Side-chain swaps in an antibody Fv against a bacterial UBP-type domain

The starting design is an antibody Fv modelled against a bacterial UBP-type domain-containing protein, with both its chains touching the target.

Target sequence: MAAADRPRTPPECGHLDQARPVDPTSPDSCPACLAAGDSWVHLRVCQTCGHVGCCDSSKNRHATAHFRTSGHPLIRSFEPGEGWWWCYQDELLFEIEGTPPARAT

Starting design: VH: QVQLVQSGAEVKKPGASVKVSCKAFGYDFTYSSIHWVRQAPGQGLEWVGWIRRRSGNTNYAQKFQGRVTMTRDTSISTAYMELSRLRSDDTAVYYCARGEYGSPYIDIWGQGTMVTVSS VL: DIQMTQSPSSVSASVGDRVTIACRASESVRSLLNWYQQRPGKAPQLLIYAASSLQSGVPSRFSGSGSGTDFTLTINSLQPEDFATYYCQQAYSLPYTFGGGTKLEIK

Here is the predicted structure of the unmutated complex.
């Protein structure tokens, strides 16, 4: 069987140098949604500055709005126990081996 | 509520083409991707490809490269899959399905479109 | 392409039983593994995403576990509506690929 289409060892993302240790702006909410009196479906955390915003299935799509205004390309799922990342600029979904979830279950 | 409604069943001769439509209801079409997945009778699921939301960019599984074209018309919230040079082993139910941009999952599926290729 | 292998290909069980279905990837897909249920004549439905995250509206008797190459779907206390075919699917690399399916039949 042929190997997968993508490299298996390092992610193909060209923006990982922009990831930092971050302090999330909320432990369990989308602050902009709370301020607007709205709800969210899922949470994302910006890996450059710690912005916590709602996903694109949510009414307000605050995580994507944050990318558009800040240019910070990297988010992680902020749902408990989920370890995957998204890069807005590379349009790439990935995990980094050995990295714990951004929020524990 | 949120749903994807596909065009009706098709019967085609080998060598022909088929174009299946998939209309989205109840959500903003521009904030999702559309995947196409097929299932031959009595068989499992096979990913054909996807078209991304606003950009219209596509990726196809290698076995369909050169025979499949996925497009969308955001003004009517509709995605299309066209498969050309049909052969009998293309007989399958073809599903469209919604994926959230920036998420690992496909959460809403259309009802499927049976495409039968026979001489 | 990443090959996904499911076992068993079919299983017979009774209402109230506990069933475990396995999925193995030919190479690591990290946790980017989804599970779908397909009832006869219906489209698939998402049950579990990212190996262990339960989709909204899915009963808690469904659970997923695993990472890397080996994954498990567990159904506790089977209900009549659970008799269906189950598919795993990796979302790690293109093309996305599905397991061959596991048909869960009434004993």
């Amino acid at each position: 069987m042929a190997a997968a289409d993508r490299p298996r060892t390092p992610p193909e993302c060209g923006h990982l140098d922009q990831a930092r240790p971050v302090d999330p702006t909320s432990p369990d909410s989308c602050p902009a949604c709370l301020a607007a009196g709205d709800s969210w479906v899922h949470l994302r955390v910006c890996q450059t500055c710690g912005h916590v915003g709602c996903c694109d299935s949510s009414k307000n799509r605050h995580a994507t709005a944050h990318f558009r205004t800040s240019g910070h390309p990297l988010i992680r799922s902020f749902e408990p126990g989920e370890g995957w990342w998204w890069c807005y600029q590379d349009e790439l979904l990935f995990e980094i081996e050995g990295t714990p979830p951004a929020r524990a279950t | 509520q949120v749903q994807l409604v596909q065009s009706g069943a098709e019967v085609k001769k080998p060598g022909a083409s088929v174009k299946v439509s998939c209309k989205a209801f109840g959500y903003d079409f521009t904030y999702s991707s559309i995947h196409w997945v097929r299932q031959a009778p009595g068989q499992g699921l096979e990913w054909v490809g996807w078209i991304r939301r606003r950009s219209g960019n596509t990726n196809y599984a290698q076995k369909f490269q050169g025979r499949v074209t996925m497009t969308r018309d955001t003004s009517i919230s509709t995605a299309y899959m066209e498969l050309s040079r049909l052969r009998s082993d293309d007989t399958a139910v073809y599903y469209c399905a919604r994926g959230e941009y920036g998420s690992p999952y496909i959460d809403i599926w259309g009802q499927g479109t049976m495409v039968t290729v026979s001489s | 392409d990443i090959q996904m292998t499911q076992s068993p290909s079919s299983v017979s069980a009774s209402v109230g039983d506990r069933v475990t279905i396995a999925c193995r990837a030919s190479e690591s897909v990290r946790s980017l593994l989804n599970w779908y249920q397909q009832r006869p004549g219906k489209a698939p439905q998402l049950l579990i995403y990212a190996a262990s995250s339960l989709q909204s509206g899915v009963p808690s008797r469904f659970s997923g576990s695993g990472s890397g190459t080996d994954f498990t779907l567990t159904i506790n206390s089977l209900q009549p509506e659970d008799f269906a075919t189950y598919y795993c699917q990796q979302a790690y690399s293109l093309p996305y690929t599905f397991g061959g399916g596991t048909k869960l039949e009434i004993k």

All structures and effects on binding described here are computed by a model, not measured. Binder residues carry H: or L: for the heavy or light chain, target residues have no prefix, and numbering is sequential along each chain.

In CDR-H3, H:Glu100 forms a salt bridge with Arg44 and hydrogen bonds with Ser57 and the Asp56 backbone. H:Tyr101 meets Trp86 and Glu91, H:Ser103 hydrogen-bonds to Arg44, and H:Pro104 rests on Trp84 and Leu93. In CDR-H2, H:Arg52 pairs with Glu91, while H:Arg54 sits near the similarly charged Arg68. CDR-L1 lies along Phe94 and Glu95, and L:Tyr49 and L:Ser53 hydrogen-bond to Glu82. This design is the initial running best.

The variant H:R54W/H:E100K scores far below the start. The model cannot place it reliably, so there are no new contacts to read. Tryptophan removes a positive charge near Arg68, but lysine puts one where glutamate paired with Arg44. That reversal is a plausible cause, though the swaps are not tested separately.

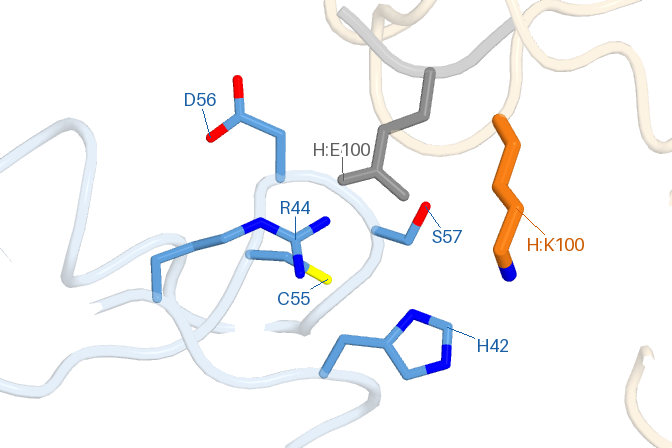
H:E100K laid onto the earlier pose near Arg44, Asp56 and Ser57, with the old side chain gray, the new one orange and target residues blue. Dashes in these pictures mark polar contacts in a single prediction; a bond that most other predictions lack is treated as absent in the text.

H:Y31D/H:R52H also falls far below the start, again without a dependable structure. H:Tyr31, in CDR-H1, lay against Asp56 and Arg61, so aspartate there might be repelled by Asp56. Histidine, shorter than arginine and mostly neutral, would probably give up the salt bridge to Glu91. Either could contribute.

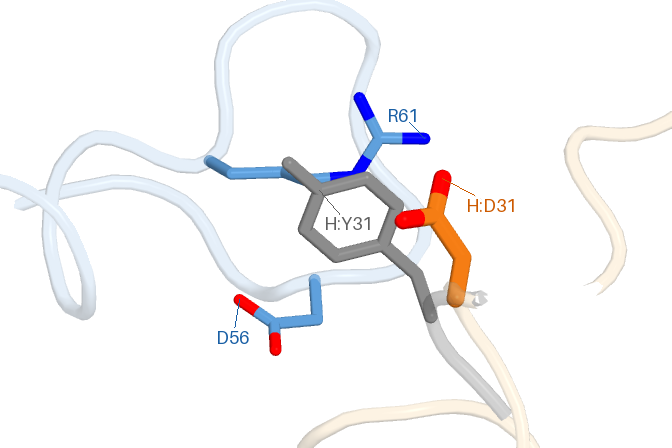
H:Y31D laid onto the earlier pose, beside Asp56 and Arg61.

H:Y31H scores level with the start and is not kept. Histidine exchanges tyrosine's packing against Asp56 and Arg61 for a hydrogen bond to Asp56, apparently an even trade.

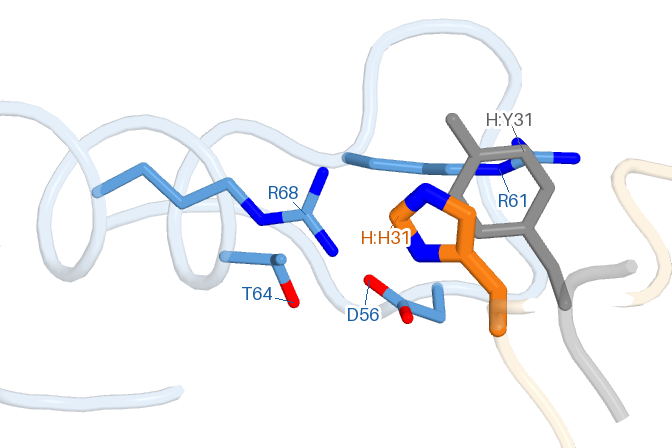
H:Y31H with Asp56, Arg61, Thr64 and Arg68.

With L:R30G, the score is essentially unchanged, and the start remains the running best. This CDR-L1 arginine hydrogen-bonded to the Arg8 backbone and leaned on Glu95, whereas glycine only grazes Glu95. The pose shifts, bringing H:Tyr101 against Thr64 and L:Leu32 against Glu95 and separating H:Arg54 from Arg68, which may offset the loss.

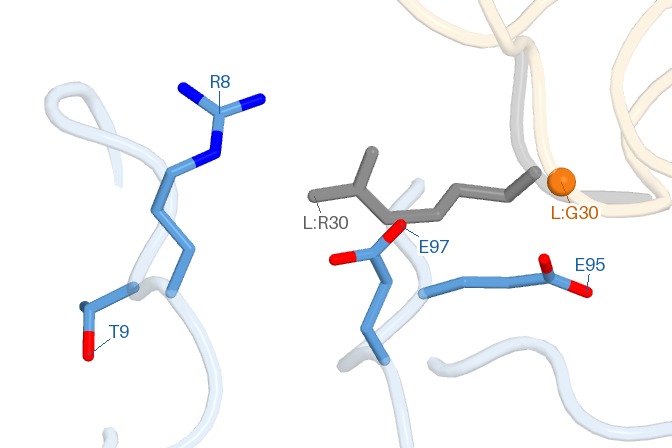
L:R30G with Arg8, Glu95 and Glu97.

H:Y101N/L:R30L scores far above the start and becomes the running best. H:Asn101 keeps contact with Trp86 but loses tyrosine's packing and hydrogen bond with Glu91. L:Leu30 gives up the Arg8 bond and lies along Glu95, Ile96 and Glu97, a reminder that even acidic residues offer nonpolar carbons to pack against. Elsewhere, H:Arg54 leaves Arg68 for Glu91. Broader packing and less repulsion could explain the gain, but neither swap can be credited alone.

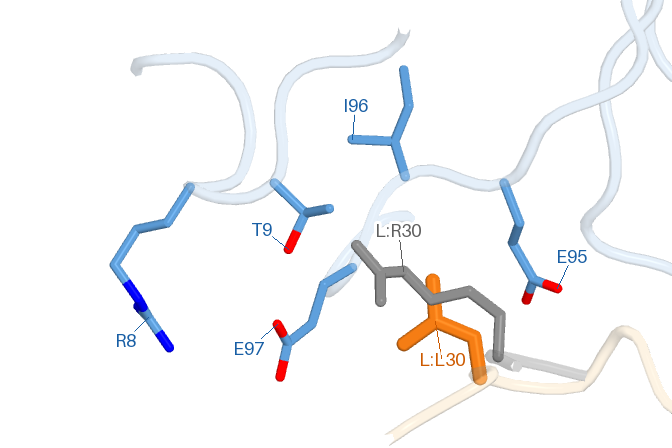
L:R30L with Arg8, Glu95, Ile96 and Glu97.

Adding L:A91L lifts the score above the running best, and the swap is carried forward. In CDR-L3, alanine and leucine alike only brush Leu93, and H:Arg54 loses its packing against Glu91. The contacts do not explain this gain.

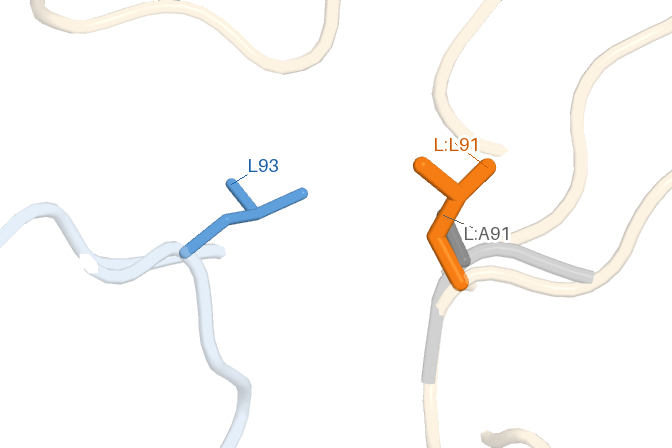
L:A91L beside Leu93.

H:S32R/L:L32R lands far below the running best and yields no trustworthy pose. H:Ser32 had only a glancing contact with Glu91, while L:Leu32 sat against Leu93, Phe94 and Glu95. A long, charged arginine may suit that largely hydrophobic patch poorly, although the heavy-chain swap could also be responsible.

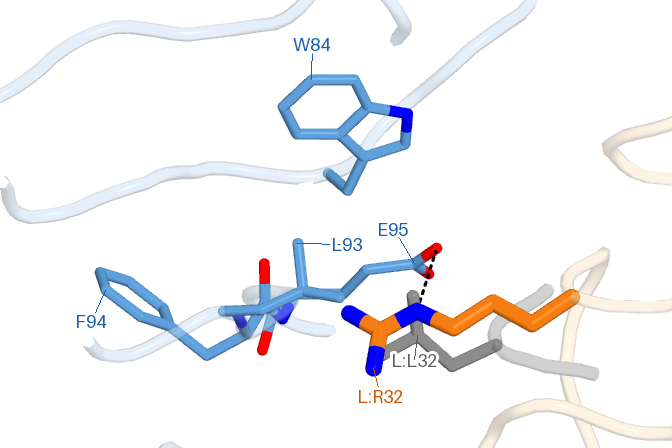
L:L32R with Trp84, Leu93, Phe94 and Glu95.

H:R52K scores on a par with the running best and is set aside. Lysine lies against Glu91 as arginine did and adds hydrogen bonds to the backbones of Asp90 and Glu91. Either positive side chain seems acceptable at this acidic spot, and the extra bonds bring no predicted benefit.

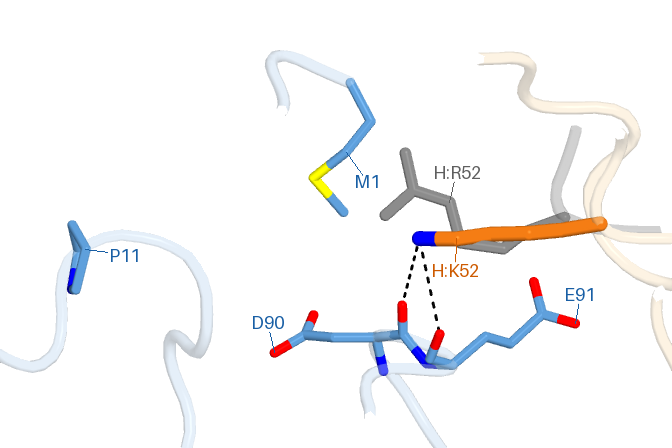
H:R52K with Asp90 and Glu91.

H:Y31H/H:G99Q scores above the running best and replaces it. H:Tyr31, by now resting on Phe67 and Arg68, gives way to a histidine that only skims Arg68 and Glu91. In CDR-H3, glutamine just reaches Trp86 and Leu93, where glycine had no steady contact. These faint contacts explain little. H:Y31H alone was neutral, which hints at a role for glutamine, but that was in a different background.

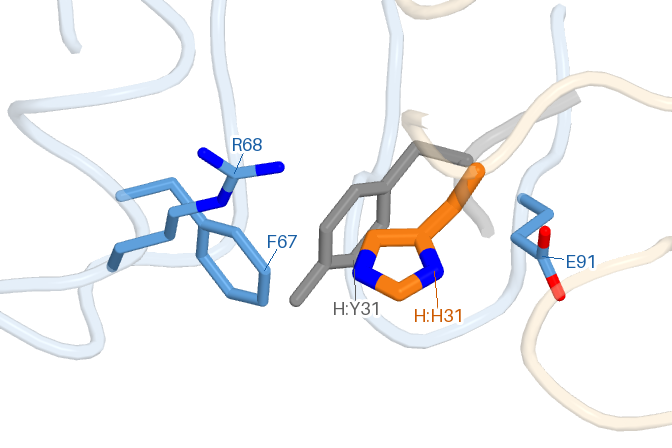
H:Y31H with Phe67, Arg68 and Glu91.

H:P104I leaves the score about where it was, so proline stays. Isoleucine covers the same Trp84 and Leu93, and L:Leu91 settles against Leu93. This hydrophobic patch appears equally well served by either nonpolar residue.

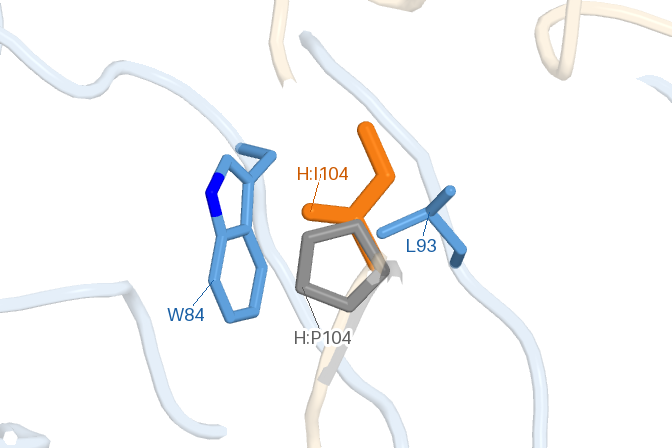
H:P104I with Trp84 and Leu93.

L:Y92E likewise scores level with the running best and is not adopted. The CDR-L3 tyrosine hydrogen-bonded to the Arg8 backbone, but glutamate finds no lasting partner, and L:Leu30 loses touch with Ile96. Those contacts seem to matter little.

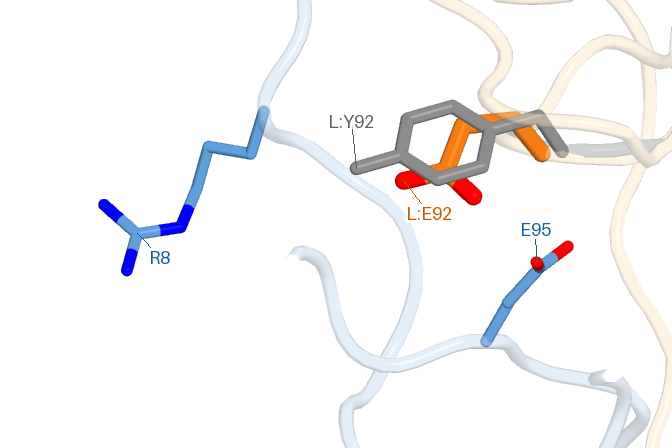
L:Y92E with Arg8 and Glu95.

For H:Y27W/L:S31Y, the score drops far below the running best. Neither residue at H:27 steadily touches the target. L:Tyr31 keeps serine's backbone hydrogen bond to Glu95 but replaces the side-chain bond with packing. Meanwhile H:Asn101, which in the running best hydrogen-bonds to Asp56 and Thr64 and touches Tyr88, loses those contacts and moves against Trp86. Added bulk at either position may disturb these polar interactions.

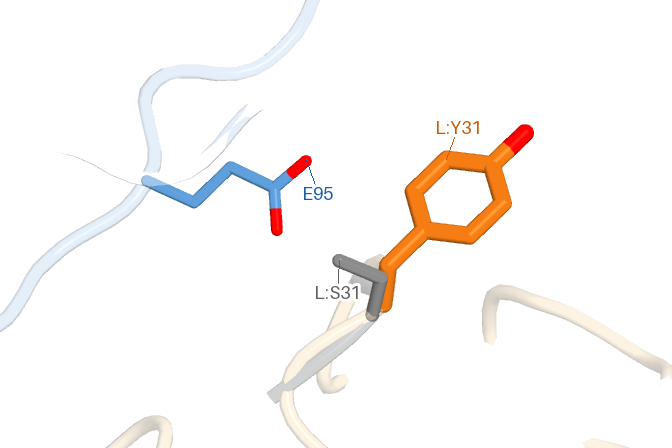
L:S31Y beside Glu95.

H:E100R/L:L32R scores far below the running best too. H:Glu100 lay against Asp56 and Ser57, hydrogen-bonding to the serine's side chain and backbone. Arginine bonds to the Asp56 backbone instead, loses Ser57 and brings its charge near Arg61. L:Arg32 retains Leu93 and Glu95 but loses Phe94. The pose shifts, and H:Asn101 again leaves Asp56, Thr64 and Tyr88. Positive charge is probably unwelcome at one or both positions, consistent with the earlier variants there.

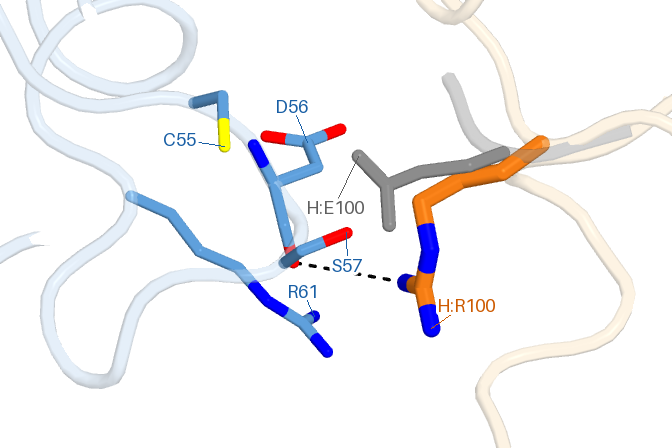
H:E100R with Asp56, Ser57 and Arg61.

H:R52K/L:L30Y comes in below the running best. Lysine preserves the contact with Glu91, while tyrosine keeps Glu95 and Glu97, adds a hydrogen bond to Glu97 and loses Ile96. Since H:R52K was neutral earlier, suspicion falls on tyrosine. Its bulky ring may fit less well, as the Ile96 contact was lost without cost in L:Y92E.

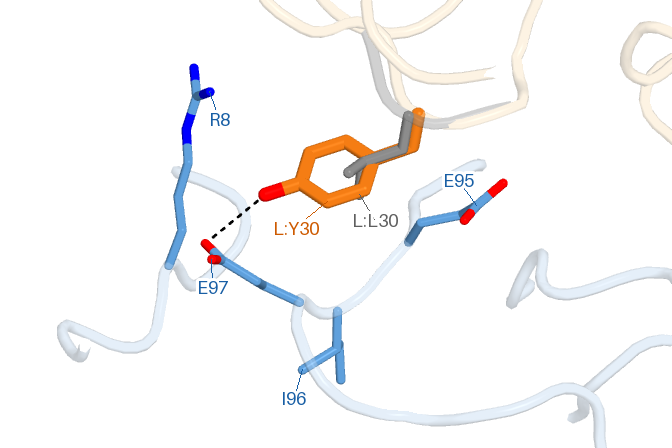
L:L30Y with Glu95, Ile96 and Glu97.

H:S33K/H:S103D scores below the running best. H:Asp103 turns serine's hydrogen bond with Arg44 into a salt bridge and also bonds to Ser57, while H:Lys33, like the serine before it, hardly reaches the target. Other salt bridges appear, but H:Glu100 now sits near the like charge of Asp56, H:Trp50 leaves Leu92, and the backbones of H:Arg54 and H:Ser55 lose their bonds to Glu91. These costs may outweigh the new charge pairs.

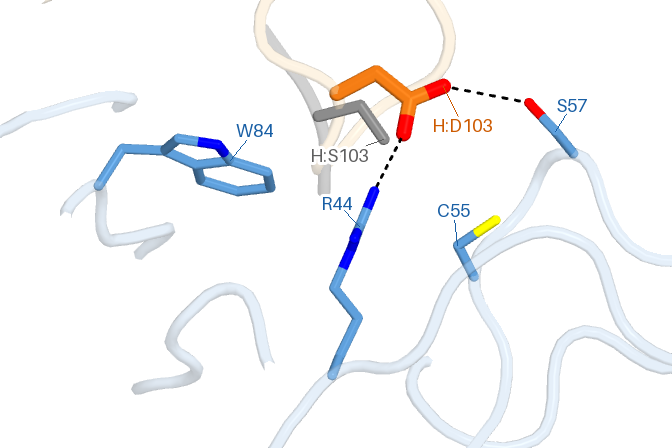
H:S103D with Arg44, Ser57 and Trp84.

The best design overall carries H:Y31H/H:G99Q/H:Y101N/L:R30L/L:A91L. It scores far above the start, and its interface is predicted with confidence.

Final design: VH: QVQLVQSGAEVKKPGASVKVSCKAFGYDFTHSSIHWVRQAPGQGLEWVGWIRRRSGNTNYAQKFQGRVTMTRDTSISTAYMELSRLRSDDTAVYYCARQENGSPYIDIWGQGTMVTVSS VL: DIQMTQSPSSVSASVGDRVTIACRASESVLSLLNWYQQRPGKAPQLLIYAASSLQSGVPSRFSGSGSGTDFTLTINSLQPEDFATYYCQQLYSLPYTFGGGTKLEIK

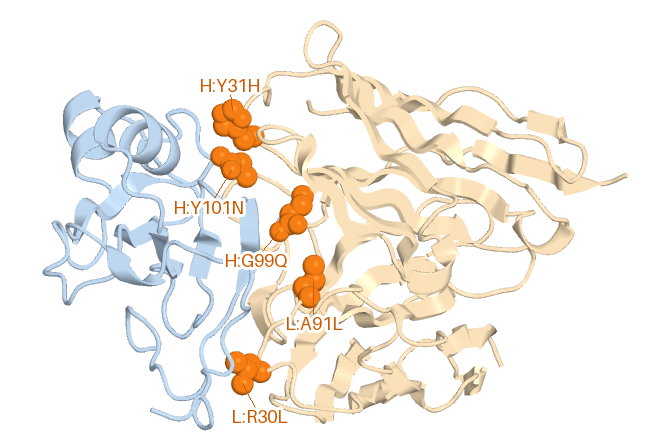
The final complex, with the target pale blue, the binder pale orange and side chains that differ from the start as orange spheres.

Against this target, the predictions favor a CDR-H3 with a polar stretch followed by a nonpolar contact. H:Glu100 bonds to Ser57, H:Asn101 to Asp56 and Thr64, and H:Ser103, H:Tyr105 and the H:Gly102 backbone to Arg44, while proline or isoleucine at H:104 covers Trp84 and Leu93. CDR-H2 holds Glu91 through arginine or lysine at H:52 and backbone bonds from H:54 and H:55. In CDR-L1, the favored pattern is leucine at L:30 and L:32 along the stretch from Leu93 to Glu97, with a small serine between them bonding to Glu95. L:Leu91 and the H:His31/H:Gln99 pair are also favored, for unclear reasons.

The predictions argue against positive charge at H:100 or L:32, bulky rings at L:30 or L:31, and salt bridges gained at the expense of existing contacts, although each of these cautions rests on paired swaps.